Editing a minibinder against a DUF3310 domain-containing protein

The target is a DUF3310 domain-containing protein.

Target sequence: MPQPKVDMVNHPPHYSNPNKKLETIDKIEDSVQFAPDPILGGLQWQVLKYLDRIWLKGNPKQDAEKALWYLKRLIAKLD

Starting binder: QNKLKELGYKIFEYLFKLAKSYIRKFPNPKIRKEFYKLVQETFDDKIEDFLNEKDKDDEEKLKDIEEDMEDFIEFLKNIVKRLQ

Computed backbone of the complex, before any changes:
């Protein structure tokens, strides 16, 4: 009888992208928790999200351009 | 092609309704209005990426939309709690 694969048993579905997703979300939320209002926090969140994934989704120029778009809006709200 | 647009729209509608339920709890109506606009623009960007990007796997795009919007909704939930 084949034994279960310990690596598959030890890291179940809640771990399917575990270190990358969980660390990313925690870091972004840690940074944006100090935003003085939810609009500024939301804009910062989008900038950080696109930059964090910039190398992972296959279109890094597009992700950089989206981050820039949100960053410009963030700057405008600070003026 | 139309069926993929319909699926993305359904995911968007569901997650957008969920996001609105949290935004509704903000007491300041100007902030609520601006936050709805930010959330709508965010979802429109994700749907546009899904429908127009030919370089990416359609299932990966759908997963990205769902994950990103669920993460953003968790952010909304947390900031509503913090700023009430």
């Amino acid at each position: 009888m084949p034994q279960p694969k310990v690596d598959m048993v030890n890291h179940p579905p809640h771990y399917s992208n575990p270190n990358k997703k969980l660390e990313t979300i925690d870091k972004i939320e840690d940074s944006v928790q100090f935003a003085p209002d939810p609009i500024l926090g939301g804009l910062q969140w989008q900038v950080l999200k696109y930059l964090d994934r910039i190398w992972l989704k296959g279109n890094p120029k597009q992700d950089a351009e989206k981050a820039l778009w949100y960053l410009k809006r963030l700057i405008a709200k600070l003026d | 092609q139309n069926k993929l647009k319909e699926l993305g729209y359904k995911i968007f509608e569901y997650l957008f309704k969920l996001a609105k339920s949290y935004i509704r709890k903000f007491p300041n109506p100007k902030i609520r209005k601006e936050f709805y606009k930010l959330v709508q623009e965010t979802f429109d960007d994700k749907i546009e990426d899904f429908l127009n990007e030919k370089d990416k796997d359609d299932e990966e795009k759908l997963k990205d939309i769902e994950e990103d919007m669920e993460d953003f909704i968790e952010f909304l939930k947390n900031i509503v709690k913090r700023l009430q």

Every structure and binding outcome described here is a computer prediction, and none is a measurement.

1. The starting binder has no reliable pose on the target. What does F35Y, in its second helix, do? Prediction: The candidate ranks higher and becomes the baseline. Tyr35 rests against the target's Pro38 and Ile39 and hydrogen-bonds to the backbone of Pro38. The added hydroxyl may help this ring settle on a nonpolar patch.

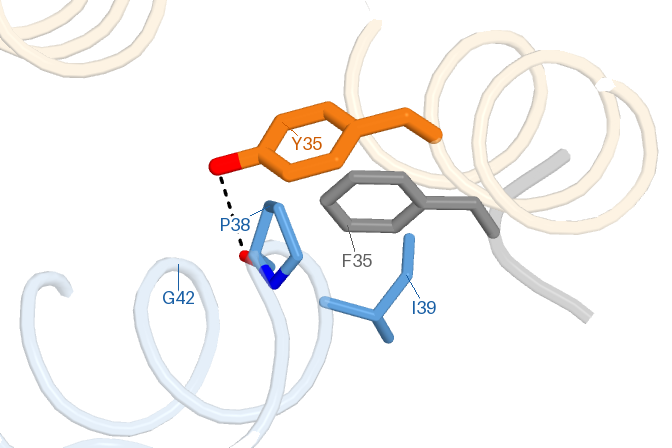
F35Y beside the target's Pro38, Ile39 and Gly42, with the old side chain gray, the new one orange and target residues blue. The close-ups each come from a single predicted structure, whose polar contacts are dashed; the text follows the consensus of the predictions, so the two can differ.

2. Binder Glu34 lies against the target's Ile39 and forms a salt bridge with Lys77, while Glu59, in the third helix, has no lasting contact. How does E34Y/E59W fare? Prediction: It ranks lower, and the model can no longer place the binder with confidence. Losing the charge pair with Lys77 is a plausible cause, but the bulky tryptophan could also be responsible.

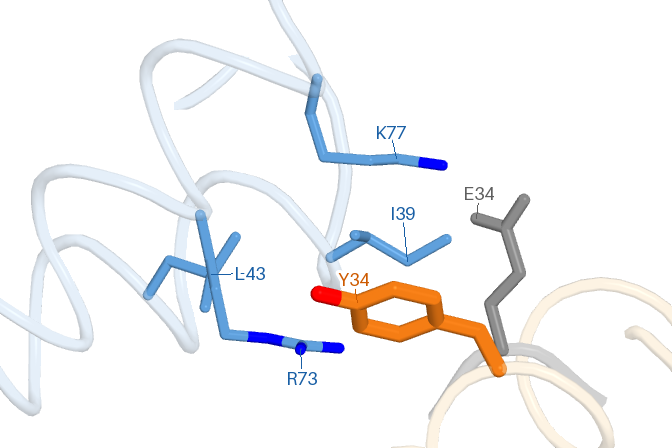
E34Y near the target's Ile39, Leu43, Arg73 and Lys77.

3. Asp68, in the binder's third helix, pairs with the target's Arg53. What follows from D68N? Prediction: This candidate ranks lower and has no dependable pose. Asparagine keeps the shape of aspartate without its charge, which suggests that a negative charge is useful near the target's Lys49 and Arg53.

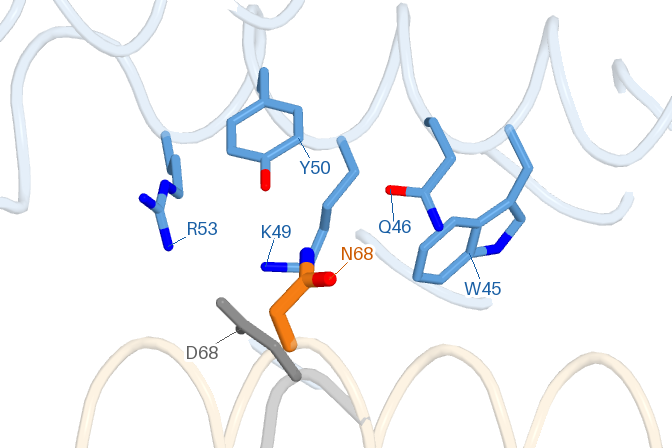
D68N with the target's Trp45, Gln46, Lys49, Tyr50 and Arg53.

4. Binder Tyr35 holds the target's Pro38 and Ile39, and Asp71 bridges to Lys21 and Lys49 while touching Trp45. Where does Y35M/D71N land? Prediction: It ranks about level, so the baseline stays. Met35 keeps the packing without the hydrogen bond, and Asn71 gives up its salt bridges and meets the target's Ile25. The pose shifts, with binder Asp49 gaining the target's Arg53 and binder Asp64 losing Lys57, so gains and losses may cancel.

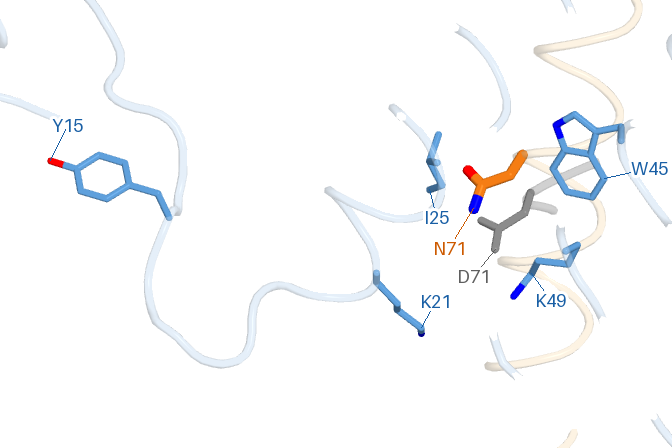
D71N among the target's Tyr15, Lys21, Ile25, Trp45 and Lys49.

5. Binder Tyr14, in the first helix, has no regular target partner. Asp45 pairs with the target's Lys66, and Phe75 covers Val32, Gly41, Gly42 and Trp45. What comes of Y14K/D45N/F75Y? Prediction: The candidate ranks higher, and all three edits carry forward. Lys14 stays out of contact, while Asn45 packs against Lys66 and hydrogen-bonds to it. Tyr75 keeps most of the old ring's contacts and reaches the target's Glu29. A closer polar fit at either site could explain the gain, but no edit is isolated.

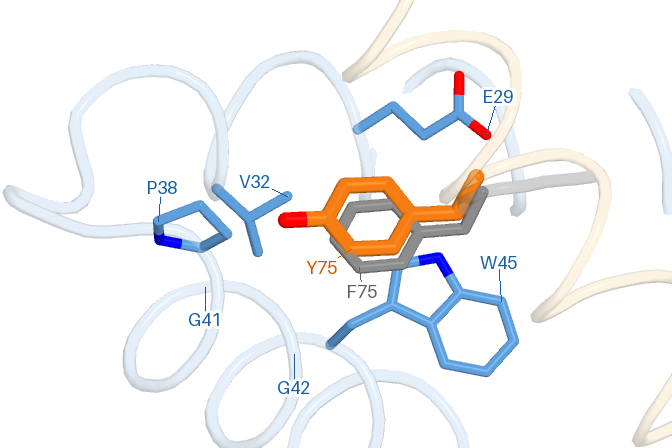
F75Y against the target's Glu29, Val32, Pro38, Gly41, Gly42 and Trp45.

6. Binder Asn45 hydrogen-bonds to the target's Lys66, and Asp71 pairs with Lys21 and Lys49 beside Ile25 and Trp45. What happens with two aromatic rings, in N45F/D71Y? Prediction: The result ranks lower. Phe45 lies on the target's Lys66, Trp69 and Tyr70, and Tyr71 on Lys21, Ile25, Trp45 and Lys49. The extra packing apparently fails to repay the lost hydrogen bonds and salt bridges, including a bond from binder Thr42 to the target's Tyr70.

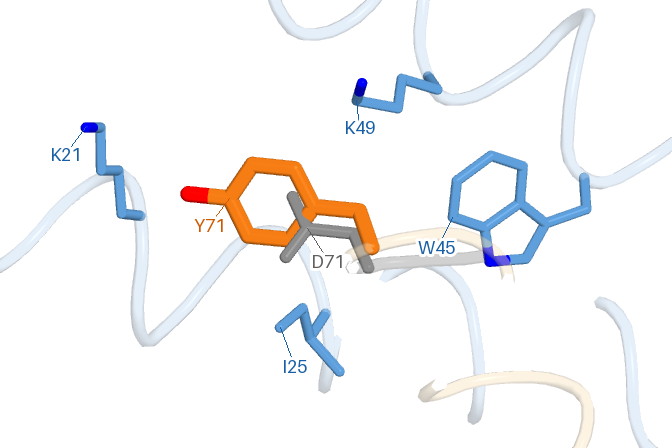
D71Y beside the target's Lys21, Ile25, Trp45 and Lys49.

7. Asn52, in the binder's second helix, makes no consistent contact, and Asp71 still pairs with the target's Lys21 and Lys49. How does N52T/D71N compare? Prediction: It ranks higher and is the new baseline. Thr52 hydrogen-bonds to the target's Gln62, and Asn71 stays on Ile25 and Trp45 without the salt bridges. Binder Glu41, Asn45 and Glu48 gain contacts with the target's Trp69, Tyr70 and Lys66, respectively. A better-seated second helix may be the reason, even though binder Asp68 loses its bridge to Arg53.

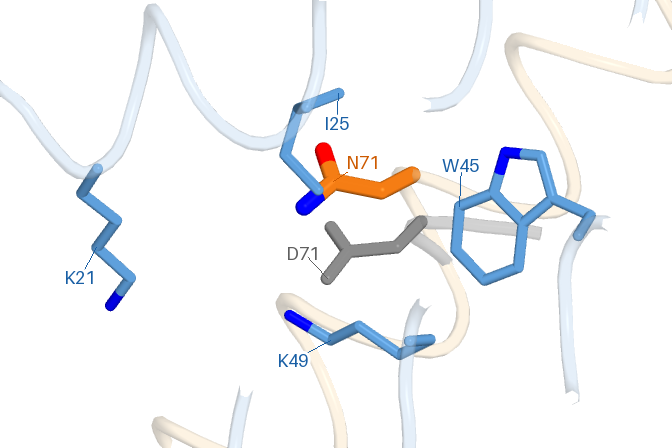
D71N with the target's Lys21, Ile25, Trp45 and Lys49.

8. In the binder's third helix, Glu67 has no stable partner and Phe72 sits on the target's Gly42 and Trp45. What is the effect of E67K/F72M? Prediction: The candidate ranks far lower. Lys67 only grazes the target's Tyr15, and Met72 only brushes Trp45 and Gln46. Binder Tyr35 and Asn45 also lose hydrogen bonds. The flat ring probably fills the space over Gly42 better than methionine does, though adding positive charge near a lysine-rich surface could hurt too.

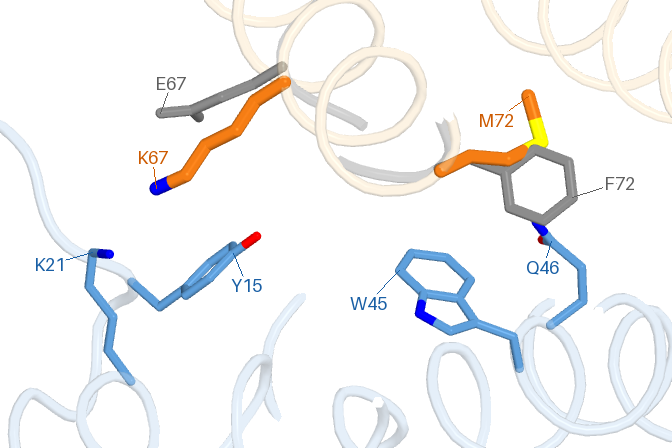
F72M and E67K near the target's Tyr15, Lys21, Trp45 and Gln46, with the old binder overlaid on the new pose.

9. Binder Asn45 hydrogen-bonds with the target's Lys66 and Tyr70, and Asn78, in the third helix, with Glu29. How does N45D/N78Q do? Prediction: It ranks lower. Asp45 forms a salt bridge with Lys66, but binder Glu48 loses its own, and the longer Gln78 scarcely reaches Glu29. Together with candidate 5, this hints that a neutral amide suits position 45, although both comparisons include other edits.

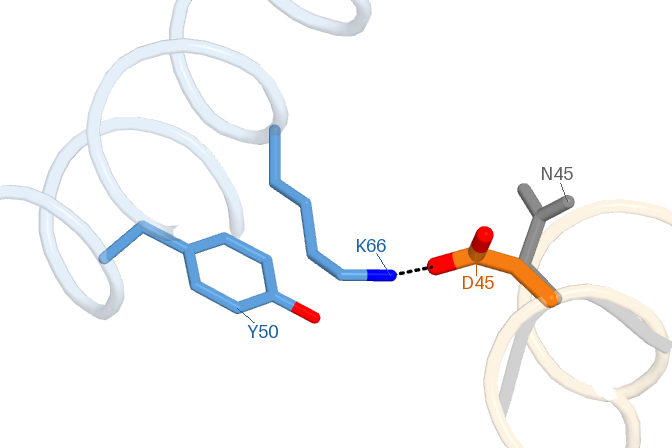
N45D beside the target's Tyr50 and Lys66, with the old binder overlaid on the new pose.

10. Glu53, in a binder loop, makes only glancing contact with the target's Arg53 and Lys57. Does E53N matter? Prediction: Yes, it ranks lower. Asn53 has no lasting contact, and binder Asn45 loses its hold on the target's Lys66 and Tyr70. The loop may influence how the second helix sits, but the local contacts do not explain the drop.

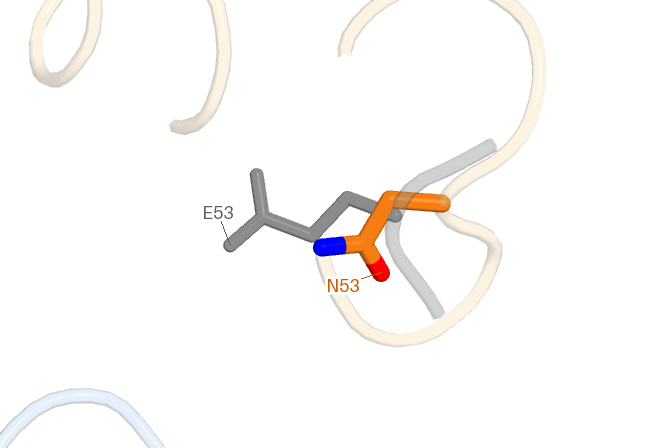
E53N with the old binder overlaid on the new pose and no target residue near enough to draw.

11. What about E53Q, which keeps the length of that same lightly engaged glutamate? Prediction: This too ranks lower. Gln53 gains a hydrogen bond to the target's Gln62, yet binder Asn45 again loses hydrogen bonds, and Glu41 leaves the target's Trp69. The new bond seems not to offset those losses along the helix.

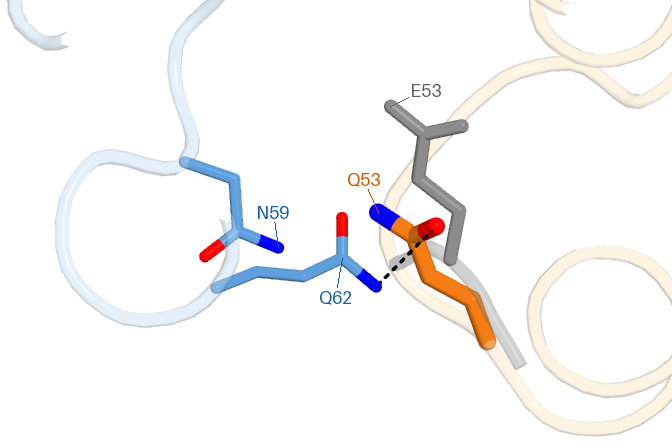
E53Q near the target's Asn59 and Gln62, with the old binder overlaid on the new pose.

12. Leu18, in the binder's first helix, has no regular target contact, while Tyr35 lies on the target's Pro38 and Ile39 and bonds to the Pro38 backbone. What does L18K/Y35M bring? Prediction: It ranks higher and replaces the baseline. Lys18 remains unengaged, and Met35 preserves the packing. Binder Tyr75 now hydrogen-bonds to the backbone of the target's Pro38 and Gly42. Flexible methionine may let Tyr75 take over the backbone bond, though Lys18 could contribute indirectly.

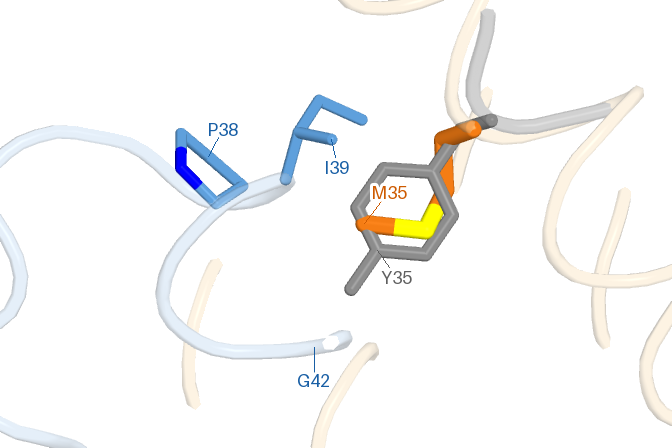
Y35M against the target's Pro38, Ile39 and Gly42.

13. In the binder's loops, Asn28 has no steady partner and Glu53 just brushes the target's Lys57. Where does N28S/E53M come out? Prediction: The candidate ranks higher, and both edits are kept. Ser28 has no steady partner either, Met53 skims the target's Arg53, and binder Asp49 regains a hydrogen bond to Gln62. These small changes leave the gain largely unexplained, but a negative charge at binder position 53 appears unnecessary.

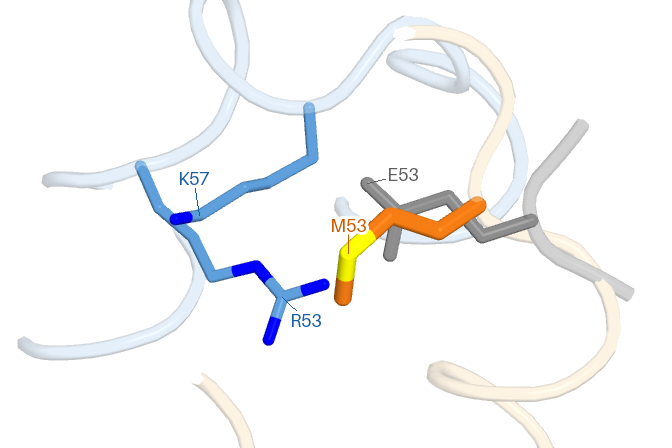
E53M near the target's Arg53 and Lys57.

14. Binder Gln1 has no lasting contact. In the second helix, Thr42 touches the target's Gln46 and hydrogen-bonds to Tyr70, and Glu48 pairs with Lys66. How does Q1M/T42A/E48D turn out? Prediction: It ranks lower. Met1 and Asp48 find no consistent partner, and Ala42 hardly meets Gln46 or Tyr70. Binder Lys46 also loses the target's Gln46 and Tyr50. The shortened side chains at 42 and 48 probably cannot reach across the interface.

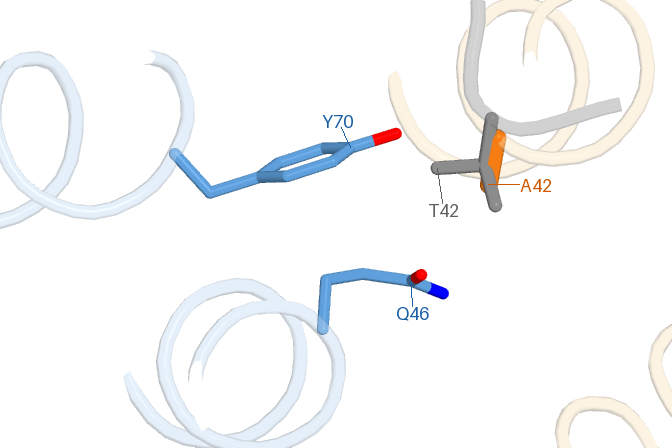
T42A beside the target's Gln46 and Tyr70.

15. Phe26, in a binder loop, grazes the target's Pro38, and Asp64, in the third helix, pairs with Lys57. What does F26D/D64E change? Prediction: The candidate ranks lower. Glu64 keeps the salt bridge, and Asp26 is out of contact. Despite new contacts from the binder's tail, Ile31 leaves the target's Pro38 and Ile39, and Leu38 leaves Leu43. A charge in place of the ring may unsettle this nonpolar region, though the edits are not separated.

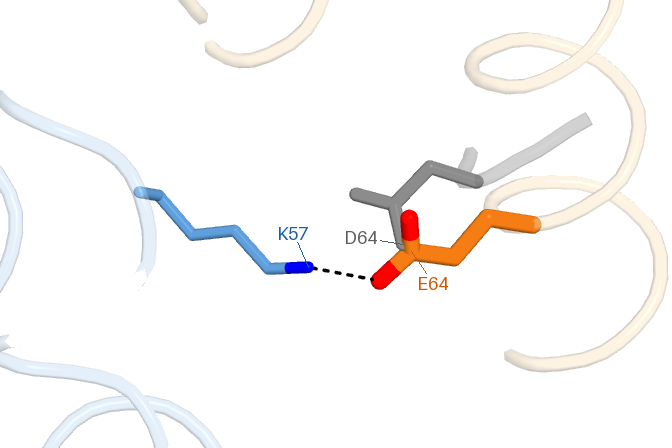
D64E with the target's Lys57.

16. Binder Leu38, in the second helix, nestles against the target's Gly42, Leu43 and Tyr70. Tyr75 spans Glu29, Val32, Gly41, Gly42 and Trp45 and bonds to the Pro38 and Gly42 backbone. What is the outcome of L38Y/Y75F? Prediction: It ranks far lower. Tyr38 adds hydrogen bonds to the target's Gly42 and Gln46, but Phe75 has no hydroxyl for backbone bonding and retains only Val32, Gly42 and Trp45. Binder Ile31 and Thr42 lose packing as well. Crowding at 38, the missing hydroxyl at 75, or both are likely causes.

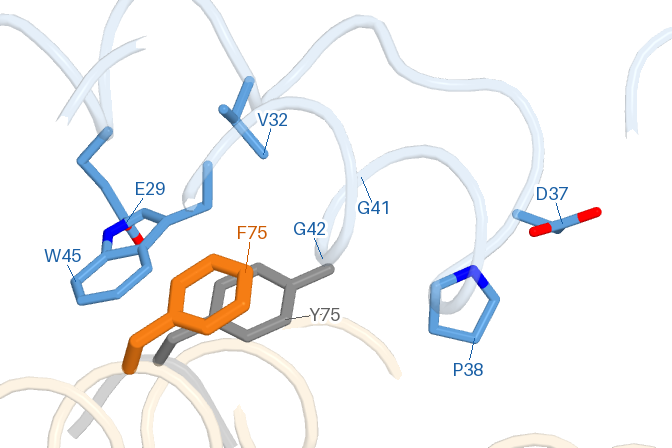
Y75F among the target's Glu29, Val32, Asp37, Pro38, Gly41, Gly42 and Trp45.

The best design overall is candidate 13, which carries Y14K/L18K/N28S/F35M/D45N/N52T/E53M/D71N/F75Y. It ranks far higher than the start, and its predicted interface is confident.

Final binder: QNKLKELGYKIFEKLFKKAKSYIRKFPSPKIRKEMYKLVQETFDNKIEDFLTMKDKDDEEKLKDIEEDMENFIEYLKNIVKRLQ

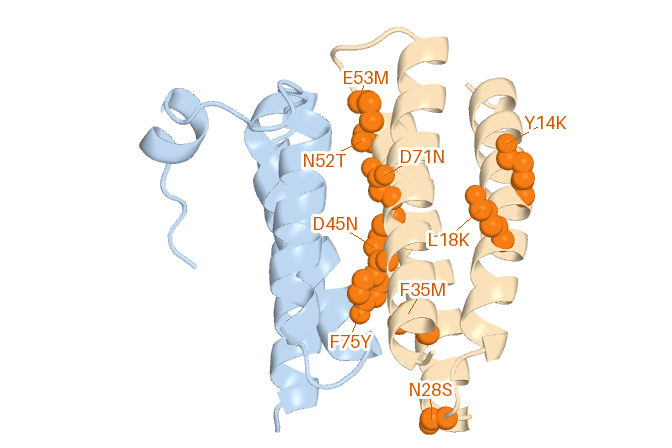
The final complex, with the target pale blue, the binder pale orange and side chains that differ from the start as orange spheres.

What does this target want from a binder? The predictions favor two helices covering the largely nonpolar stretch from the target's Pro38 to Trp45. Binder Ile31, Met35, Leu38 and Ile79 supply aliphatic packing, Phe72 lays a ring over Gly42 and Trp45, and Tyr75 combines a ring with a hydroxyl that reaches the target's backbone.

Around that core, they favor modest, neutral polar side chains: binder Thr42 and Asn45 toward the target's Tyr70 and Lys66, Thr52 toward Gln62, Asn71 against Ile25 and Trp45, and Asn78 toward Glu29. Acidic residues meet the target's positive charges, with binder Glu34 at Lys77, Glu41 at Arg73, Glu48 at Lys66, Asp49 at Arg53 and Lys66, Asp64 at Lys57, and Asp68 at Arg53.

In the binder, the predictions argue against neutralizing Asp68 or placing an amide at 53. With less certainty, since these edits come in groups, they also disfavor new aromatic rings at 34, 38, 45 or 71, shorter side chains at 42 and 48, and losing the rings at 26 and 72 or the hydroxyl at 75. A new hydrogen bond or salt bridge is not reliably a predicted gain when established contacts elsewhere give way.